# Edits to a nanobody against a DUF1127 domain-containing protein

The target is a DUF1127 domain-containing protein from unclassified Cognatishimia.

Target sequence: MAYAAHYSANTAATAPRAASMLTKLIEKFGQYRLYKQTVAELSMLSNRDLADLGISRSGIKGLALETVYGK

Starting nanobody, numbered sequentially along the chain: EVQLVESGGGLVQAGGSLRLSCAASGSISSSLVMGWYRQAPGKQRVVVASILLSGLPLYSNSVKGRFTISRDNAKNTVYLQMNSLKPEDTAVYYCWLARSPTVEYWGQGTQVTVSS

Modelled complex:
């Protein structure tokens, strides 16, 4: 079929993979920004308030990682 | 600046429900933690629940499973749905908003009274 032979050299055949990789990079960047924001927001709470909410100040980053990345 | 106005407090029998609302007015950035604190007579003001801008809720152990905090970022409003109320939930409830560790705002407080 002549159609298949005409597009084989076209970089458009790789565009869906490049778009998929770009989407994944945007998602990972968004997750990192959300992580940093989550840490900043939790850091606004006093040590007493964190403890009353079941969180230590040293545990803020761990909680943020779990919340954003599921770890 | 930022002004916080609470509503929804009142008198309710044990086992009942109340929904508190707190509207924030003024110029508000997107990096805001909001929450509810309460102060019973003769006691210190303590956190009840907090909610991050992302919507992540945090609760004290005394209210987990009974209270639900939520926010509407378009309206800059935070809500506290209080179910299965107990007499020990009786307190003045204060809305709280923080923009940074040193910049925070408090509402005037709304009384919640739970009778047995």
């Amino acid at each position: 079929m002549a159609y298949a032979a005409h597009y084989s050299a076209n970089t458009a055949a790789t565009a869906p993979r490049a778009a998929s990789m770009l989407t994944k990079l945007i998602e990972k960047f968004g997750q990192y920004r959300l992580y940093k924001q989550t840490v900043a927001e939790l850091s606004m709470l006093s040590n007493r308030d964190l403890a009353d909410l079941g969180i230590s100040r040293s545990g803020i980053k761990g909680l943020a990682l779990e919340t954003v990345y599921g770890k | 600046e930022v002004q916080l106005v609470e509503s929804g407090g009142g008198l309710v029998q044990a086992g009942g429900s109340l929904r508190l609302s707190c509207a924030a007015s003024g110029s508000i950035s997107s990096s805001l933690v909001m929450g509810w604190y309460r102060q019973a007579p003769g006691k210190q003001r303590v956190v009840v629940a907090s909610i991050l801008l992302s919507g992540l809720p945090l609760y004290s152990n005394s209210v987990k499973g009974r209270f639900t905090i939520s926010r509407d970022n378009a309206k800059n409003t935070v809500y506290l749905q209080m179910n299965s109320l107990k007499p020990e939930d009786t307190a003045v409830y204060y809305c709280w908003l923080a923009r940074s560790p040193t910049v925070e705002y408090w509402g005037q407080g709304t009384q919640v009274t739970v009778s047995s």

All structures here are computer models, and every effect on binding is predicted from them rather than measured.

## Leu52Arg

The predicted effect of Leu52Arg is strongly negative, so the starting design remains the incumbent, the best design so far. The binder's Leu52, in CDR2, rests against target Glu41 and Leu42. Arginine might seem a good partner for the glutamate, but the mutant cannot be placed reliably on the target. A long, charged side chain probably makes a poor substitute for leucine's nonpolar contact.

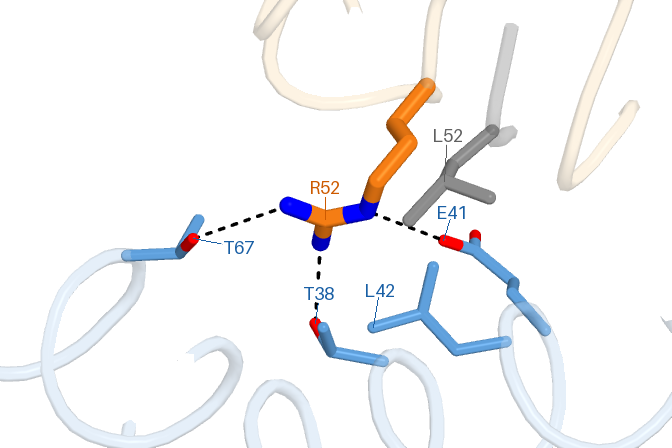
Leu52Arg near target Thr38, Glu41 and Leu42, with the old side chain in gray, the new one in orange and target residues in blue. These views use one predicted model apiece and draw its polar contacts as dashes; the text follows the consensus of the predictions, so the two can differ.

## Leu52Tyr

Leu52Tyr is also predicted to bind much more weakly, and it yields no dependable binding geometry. Tyrosine keeps considerable hydrophobic surface, but its rigid ring and hydroxyl may not fit the space that leucine occupies beside target Glu41 and Leu42.

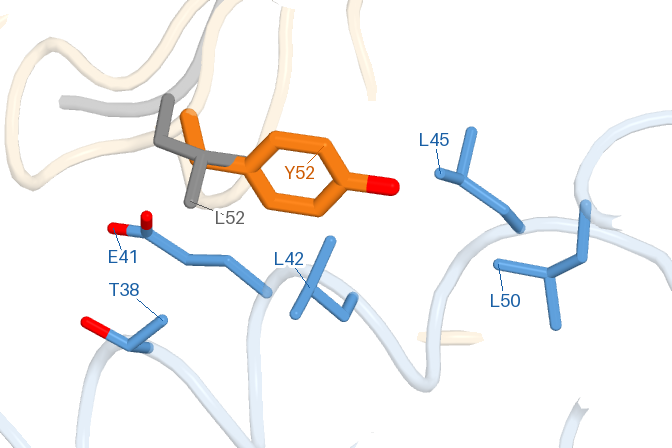
Leu52Tyr, overlaid on the incumbent's pose, with target Thr38, Glu41, Leu42 and Leu45.

## Leu53Asp

With Leu53Asp the modelled interface improves, and this mutant becomes the incumbent. In the binder's CDR2, Leu53 contributes a backbone hydrogen bond to target Glu41. Aspartate preserves it and adds a hydrogen bond to target Gln37, whose amide can donate to a carboxylate. The new bond plausibly outweighs the cost of bringing a negative charge close to Glu41.

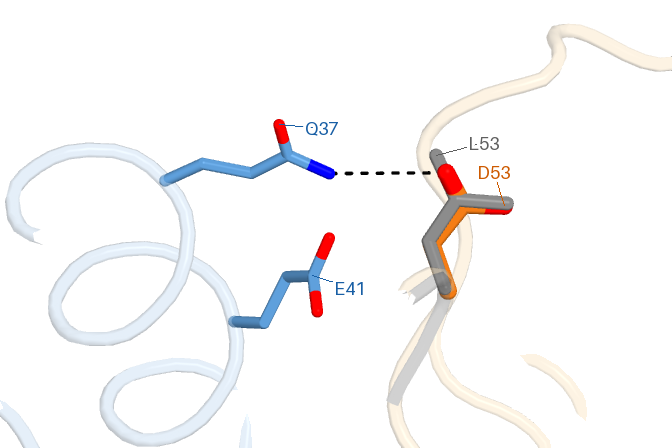
Leu53Asp with target Gln37 and Glu41.

## Leu52Tyr alongside Asp53

Computed binding again goes down sharply when Leu52Tyr is made in the new incumbent. The model finds no convincing arrangement to replace leucine's contacts with target Glu41 and Leu42, so the neighboring aspartate does not appear to make the ring any more acceptable.

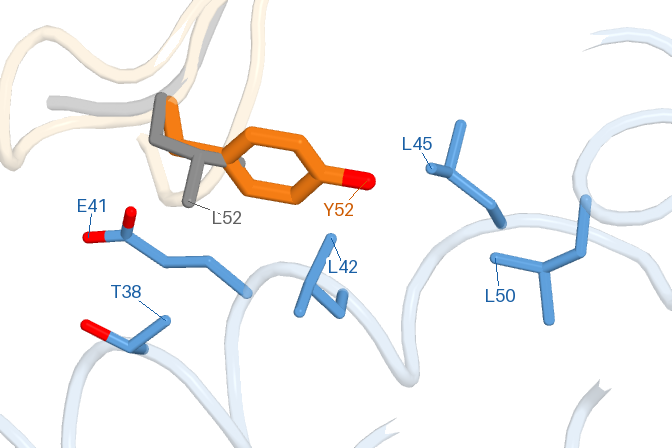
Leu52Tyr, superposed on the Asp53 design's pose, with target Thr38, Glu41, Leu42 and Leu45.

## Leu52Tyr + Ser54Val + Tyr59Trp + Ser100Leu

This combination is predicted to be severely damaging and leaves the binder's position uncertain. Three edits enlarge marginal binder residues: Ser54 lies near target Leu34 and Glu41, Tyr59 near target Asp52 and Leu53, and Ser100 near target Met44. Leu52Tyr alone could account for the loss, so little can be learned about the others.

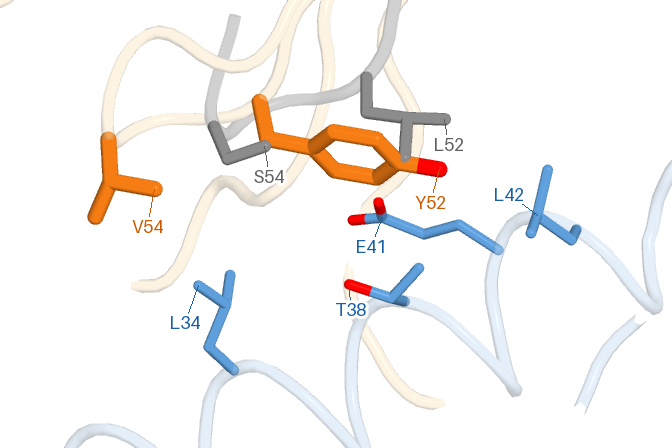
Leu52Tyr and Ser54Val with target Leu34, Thr38, Glu41 and Leu42.

## Ser100Gly

The modelled interface deteriorates with Ser100Gly. Serine and glycine at this CDR3 position both only graze target Met44, but the adjacent binder residue, Pro101, loses its contact with that methionine. Glycine's greater backbone freedom may loosen the loop that holds the proline in place.

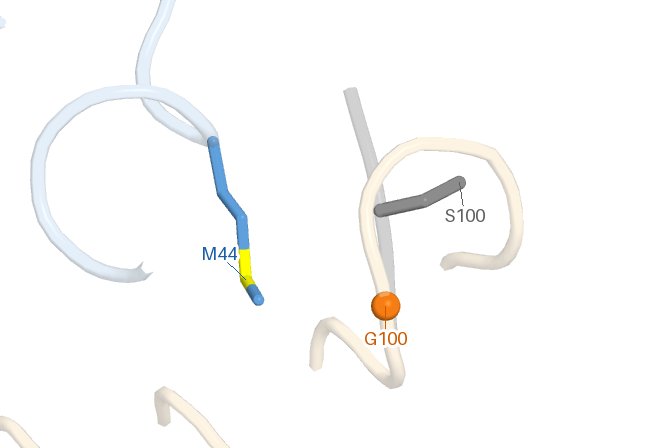
Ser100Gly beside target Met44.

## Leu58Asp

Leu58Asp has a large negative predicted effect, and no reliable complex emerges. The binder's Leu58, in CDR2, lies against target Leu53 and Ile55. Aspartate offers these nonpolar side chains little surface, and burying its charge there would probably be costly. The Leu53Asp design remains the incumbent.

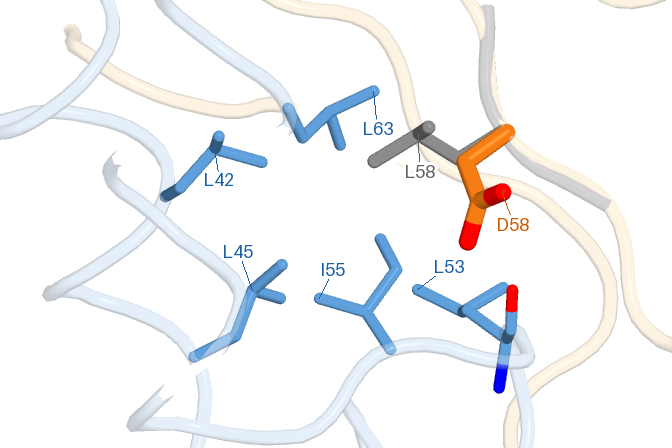
Leu58Asp, laid onto the incumbent's pose, with target Leu42, Leu53, Ile55 and Leu63.

## Leu32Lys + Ser54Ala + Ala98Leu + Glu104Asp

This mutant is predicted to bind more tightly, and all four edits are carried forward. In CDR1, Lys32 reaches target Met44, presumably through its aliphatic stem, whereas Leu32 had no steady partner. In CDR3, Leu98 turns alanine's glancing approach to the same methionine into a nonpolar contact. Ala54 sits closer than serine did, nestling against target Gln37 and Thr38 and forming a backbone hydrogen bond to Glu41. Neither acid at binder position 104 holds a contact.

Elsewhere, the binder's Leu52 gains target Thr38 and its Leu56 gains target Leu42 and Leu63, while its Val33 loses target Glu41 and Met44. The binder seems to settle differently, and no single edit can be credited.

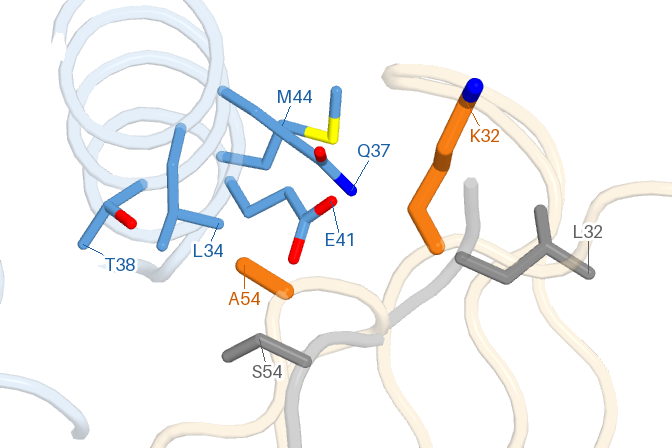
Ser54Ala and Leu32Lys with target Gln37, Thr38, Glu41 and Met44.

## Leu56Ser

Computed binding goes down with Leu56Ser. The binder's Leu56 spans target Leu42, Leu63 and Thr67, whereas the small, polar serine only brushes Thr67. Binder Val33 regains target Glu41, but binder Leu52 loses Thr38, and Ala54 loses both Gln37 and its backbone bond to Glu41. The leucine may therefore help to seat the rest of CDR2.

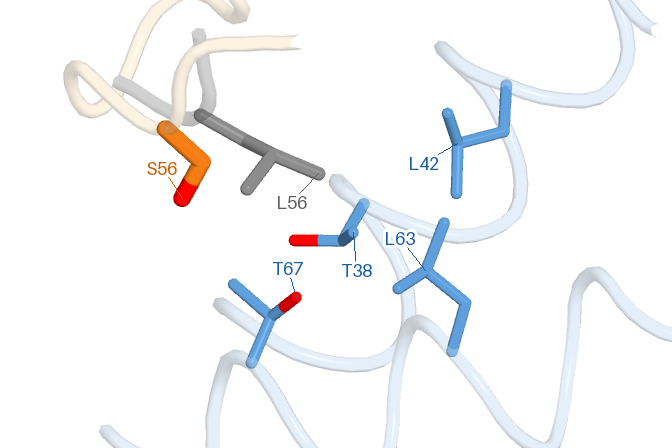
Leu56Ser with target Thr38, Leu42, Leu63 and Thr67.

## Pro57Ile

Pro57Ile is predicted to be advantageous and joins the incumbent. Neither residue touches the target consistently, so the contacts do not explain the gain. Removing proline's backbone constraint between the binder's Leu56 and Leu58 could help those side chains settle, although this is conjecture.

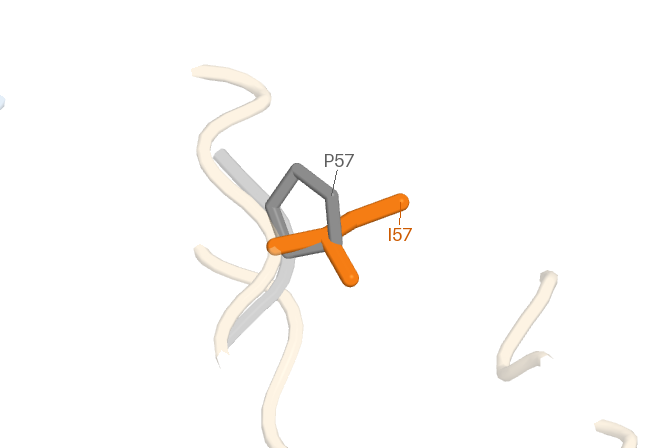
Pro57Ile, with no target residue near enough to be drawn.

## Leu52Asp + Asp53Gly + Leu58Arg + Leu98Val

The modelled interface deteriorates badly with these edits, leaving no trustworthy pose. Charges replace the binder leucines that face target Leu42 and the target's Leu53 and Ile55 pair. Glycine removes the side chain suited to bonding with target Gln37, and valine shortens the reach toward target Met44. Any of these changes could contribute.

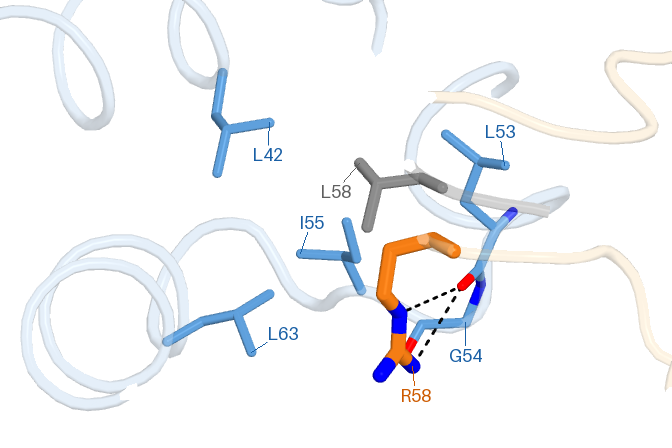
Leu58Arg with target Leu42, Leu53, Ile55 and Leu63.

## Leu52Ser

Leu52Ser is predicted to bind far more weakly. Serine touches target Glu41 and hydrogen-bonds to it, but gives up leucine's contacts with Thr38 and Leu42. Other contacts rearrange: the binder's Asp53 loses its bond to target Gln37, its Lys32 leaves target Met44, and its Val47 shifts from target Asp49 to Asp52. Together with arginine and tyrosine, this suggests that the site needs both leucine's size and its nonpolar character, for which a new hydrogen bond does not compensate.

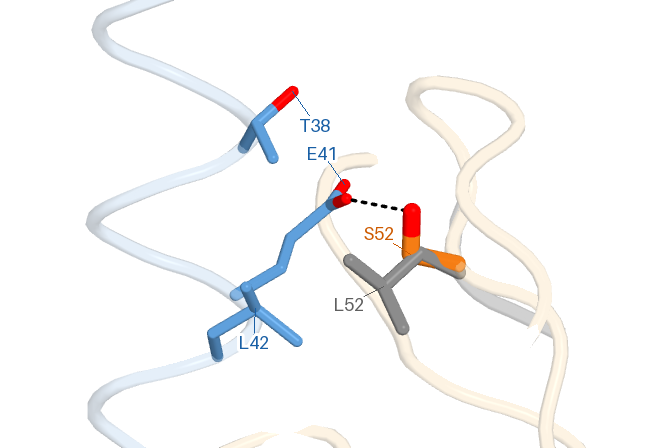
Leu52Ser with target Thr38, Glu41 and Leu42.

## Asp53Thr

Asp53Thr is predicted to be highly damaging. Threonine removes the like-charge pairing with target Glu41, keeps the backbone bond and adds another hydrogen bond to that residue, all of which looks favorable. However, it touches target Gln37 without bonding to it. The binder's Ala54 also loses target Gln37 and Thr38, and its Lys32 loses target Met44. As the earlier comparison with leucine suggests, aspartate's bond to Gln37 may help position the loop.

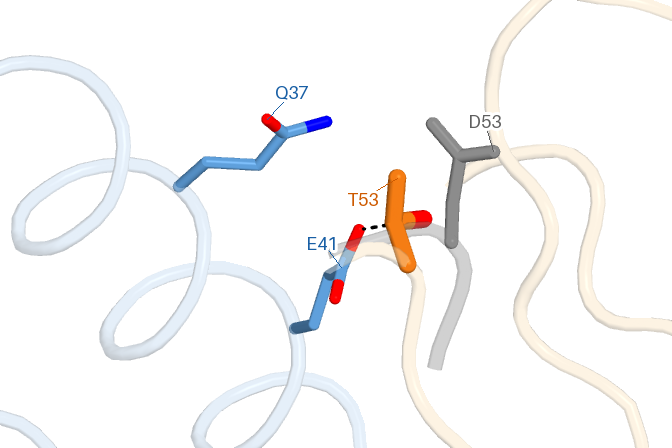
Asp53Thr with target Gln37 and Glu41.

## Ile57Glu

Ile57Glu is predicted to be tolerated, with essentially no change, and the incumbent keeps isoleucine. Neither side chain has a steady target partner. The similar results for a nonpolar and a charged residue fit the idea that the earlier gain came from removing proline.

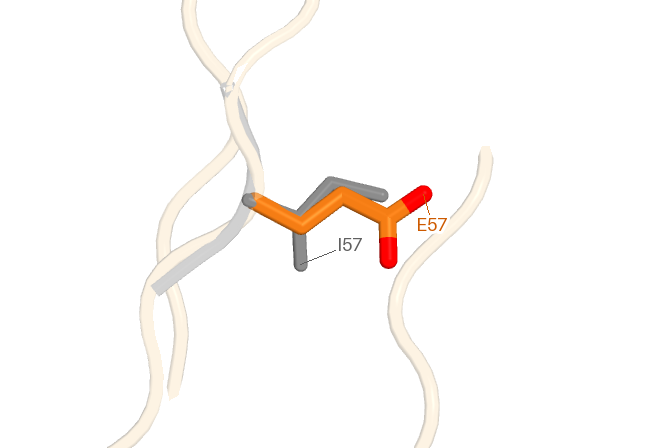
Ile57Glu, with no target residue close enough to show.

## Ala54Leu

Computed binding falls steeply with Ala54Leu. Leucine reaches target Leu34 and retains contact with Gln37, but loses alanine's contact with Thr38 and the backbone bond to Glu41. The larger side chain probably holds CDR2 away from the target helix, a cost that the added hydrophobic contact does not repay.

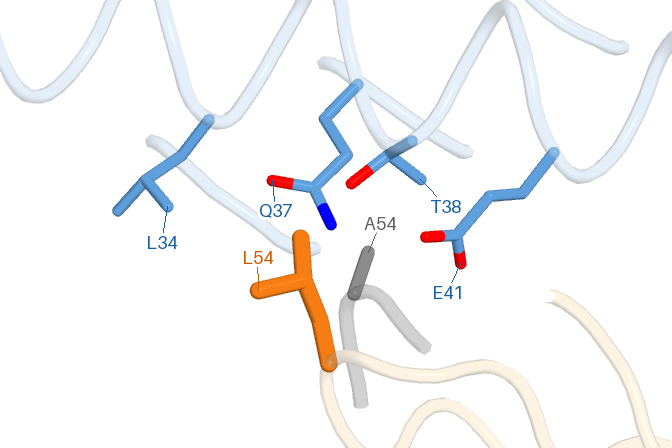
Ala54Leu with target Leu34, Gln37, Thr38 and Glu41.

## Leu52Arg + Leu56Phe + Leu98Val + Pro101Thr

The predicted effect of this set is strongly negative, with no well-defined binding mode. Phenylalanine puts a ring where the binder's Leu56 meets target Leu42, Leu63 and Thr67, and both CDR3 edits alter residues that touch target Met44. Because Leu52Arg was already very damaging alone, the other edits cannot be judged separately.

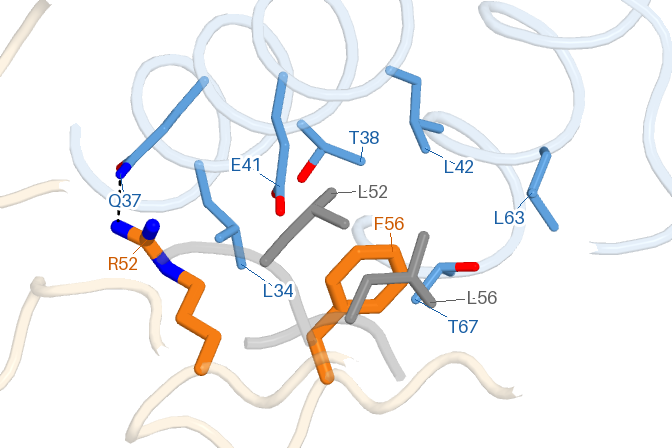
Leu56Phe and Leu52Arg with target Thr38, Glu41, Leu42, Leu63 and Thr67.

## Ser50Arg + Ala54Thr + Leu58Asn + Tyr59Trp

This mutant is predicted to bind much more weakly and cannot be positioned with confidence. The binder's Ser50 and Tyr59, which only skim target Leu53, both become bulkier. Threonine adds a branch at the close-fitting position 54, and asparagine presents a polar amide to target Leu53 and Ile55. These last two changes resemble the unfavorable Ala54Leu and Leu58Asp, although neither is isolated here.

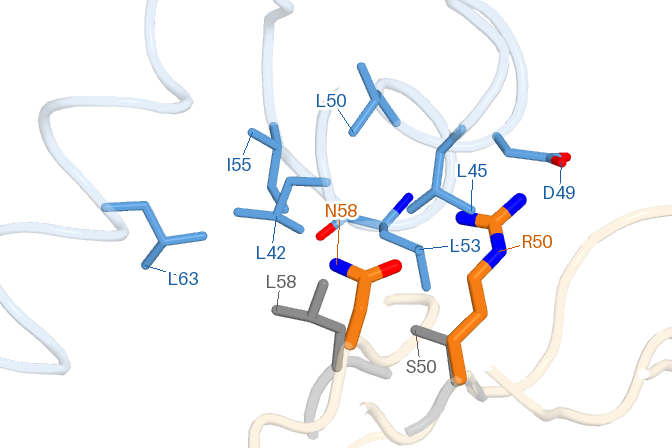
Leu58Asn and Ser50Arg, overlaid on the incumbent's pose, with target Asp49, Leu53 and Ile55.

## Leu52Met + Leu56Ser + Leu58Ala + Leu98Glu

Computed binding drops greatly with these four edits, and the pose is again uncertain. Serine and alanine strip nonpolar surface from the binder's contacts with target Leu42, Leu53, Ile55 and Leu63, while glutamate brings a charge to target Met44. Methionine is a fairly conservative replacement at binder position 52, but its own effect is hidden among the others.

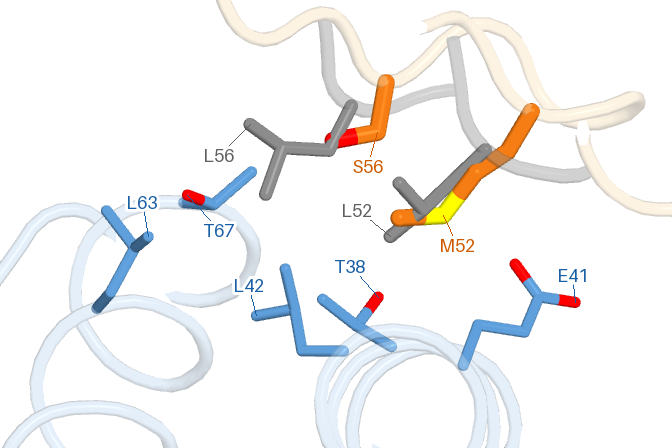
Leu52Met and Leu56Ser, superposed on the incumbent's pose, with target Thr38, Glu41, Leu42, Leu63 and Thr67.

## Ser50Thr + Asp53Glu + Ala54Leu + Leu98Phe

The modelled interface deteriorates markedly with this combination. Thr50 remains marginal beside target Leu53, and Phe98 keeps the contact with target Met44, although the binder's Lys32 loses it. Glu53 retains the backbone bond and the like-charge pairing with target Glu41, but no longer hydrogen-bonds to Gln37. Leu54 rests on target Leu34 in place of alanine's contacts. Ala54Leu alone could explain the decline, and the lost Gln37 bond may add to it.

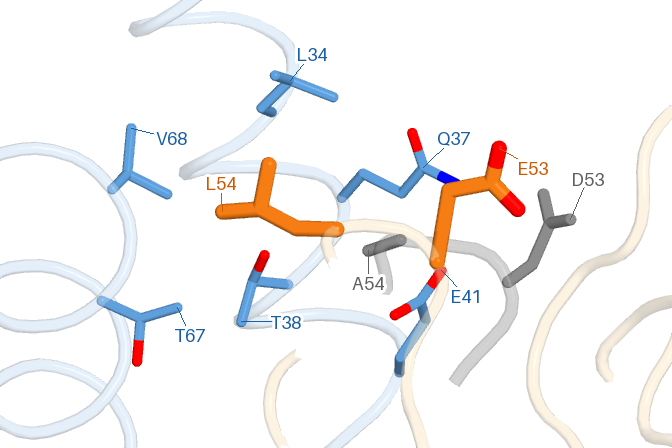
Ala54Leu and Asp53Glu with target Leu34, Gln37, Thr38 and Glu41.

## The final design and the target's preferences

The best design overall carries Leu32Lys + Leu53Asp + Ser54Ala + Pro57Ile + Ala98Leu + Glu104Asp. Its interface is confidently modelled, and it is predicted to bind much more tightly than the starting nanobody.

Final sequence: EVQLVESGGGLVQAGGSLRLSCAASGSISSSKVMGWYRQAPGKQRVVVASILDAGLILYSNSVKGRFTISRDNAKNTVYLQMNSLKPEDTAVYYCWLLRSPTVDYWGQGTQVTVSS

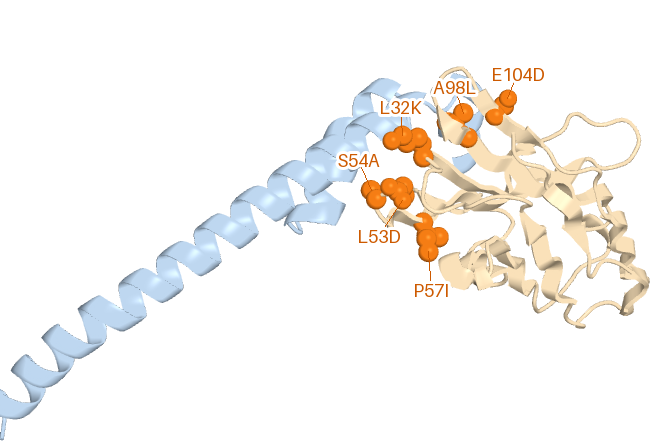
The final complex, with the target in pale blue, the binder in pale orange and the side chains that differ from the start as orange spheres.

The predictions favor a CDR2 that combines nonpolar contacts with well-placed hydrogen bonds. Leucine is preferred at binder position 52, against target Thr38, Glu41 and Leu42; at 56, against target Leu42, Leu63 and Thr67; and at 58, against target Leu53 and Ile55. Aspartate at binder position 53 supplies the bond to target Gln37, and a small alanine at 54 appears to let the backbone approach target Glu41. Position 57 accepts either isoleucine or glutamate.

Around this core, target Met44 is covered by the binder's Lys32, Leu98 and Pro101, and target Leu45 by its Trp96. In the binder's framework, Tyr37 hydrogen-bonds to target Asp49, Gln44 and the backbone of Arg45 bond to target Arg48, and Val47 rests on target Asp49 and Leu53. Trp96 and these framework residues are never varied, so their importance is inferred only from their contacts.

The predictions disfavor polar or charged replacements for the CDR2 leucines, tyrosine at binder position 52, bulk at 54, proline at 57 and glycine at 100. Above all, they favor preserving the close fit of CDR2 over trading it for an extra hydrogen bond to target Glu41 or a new contact with target Leu34.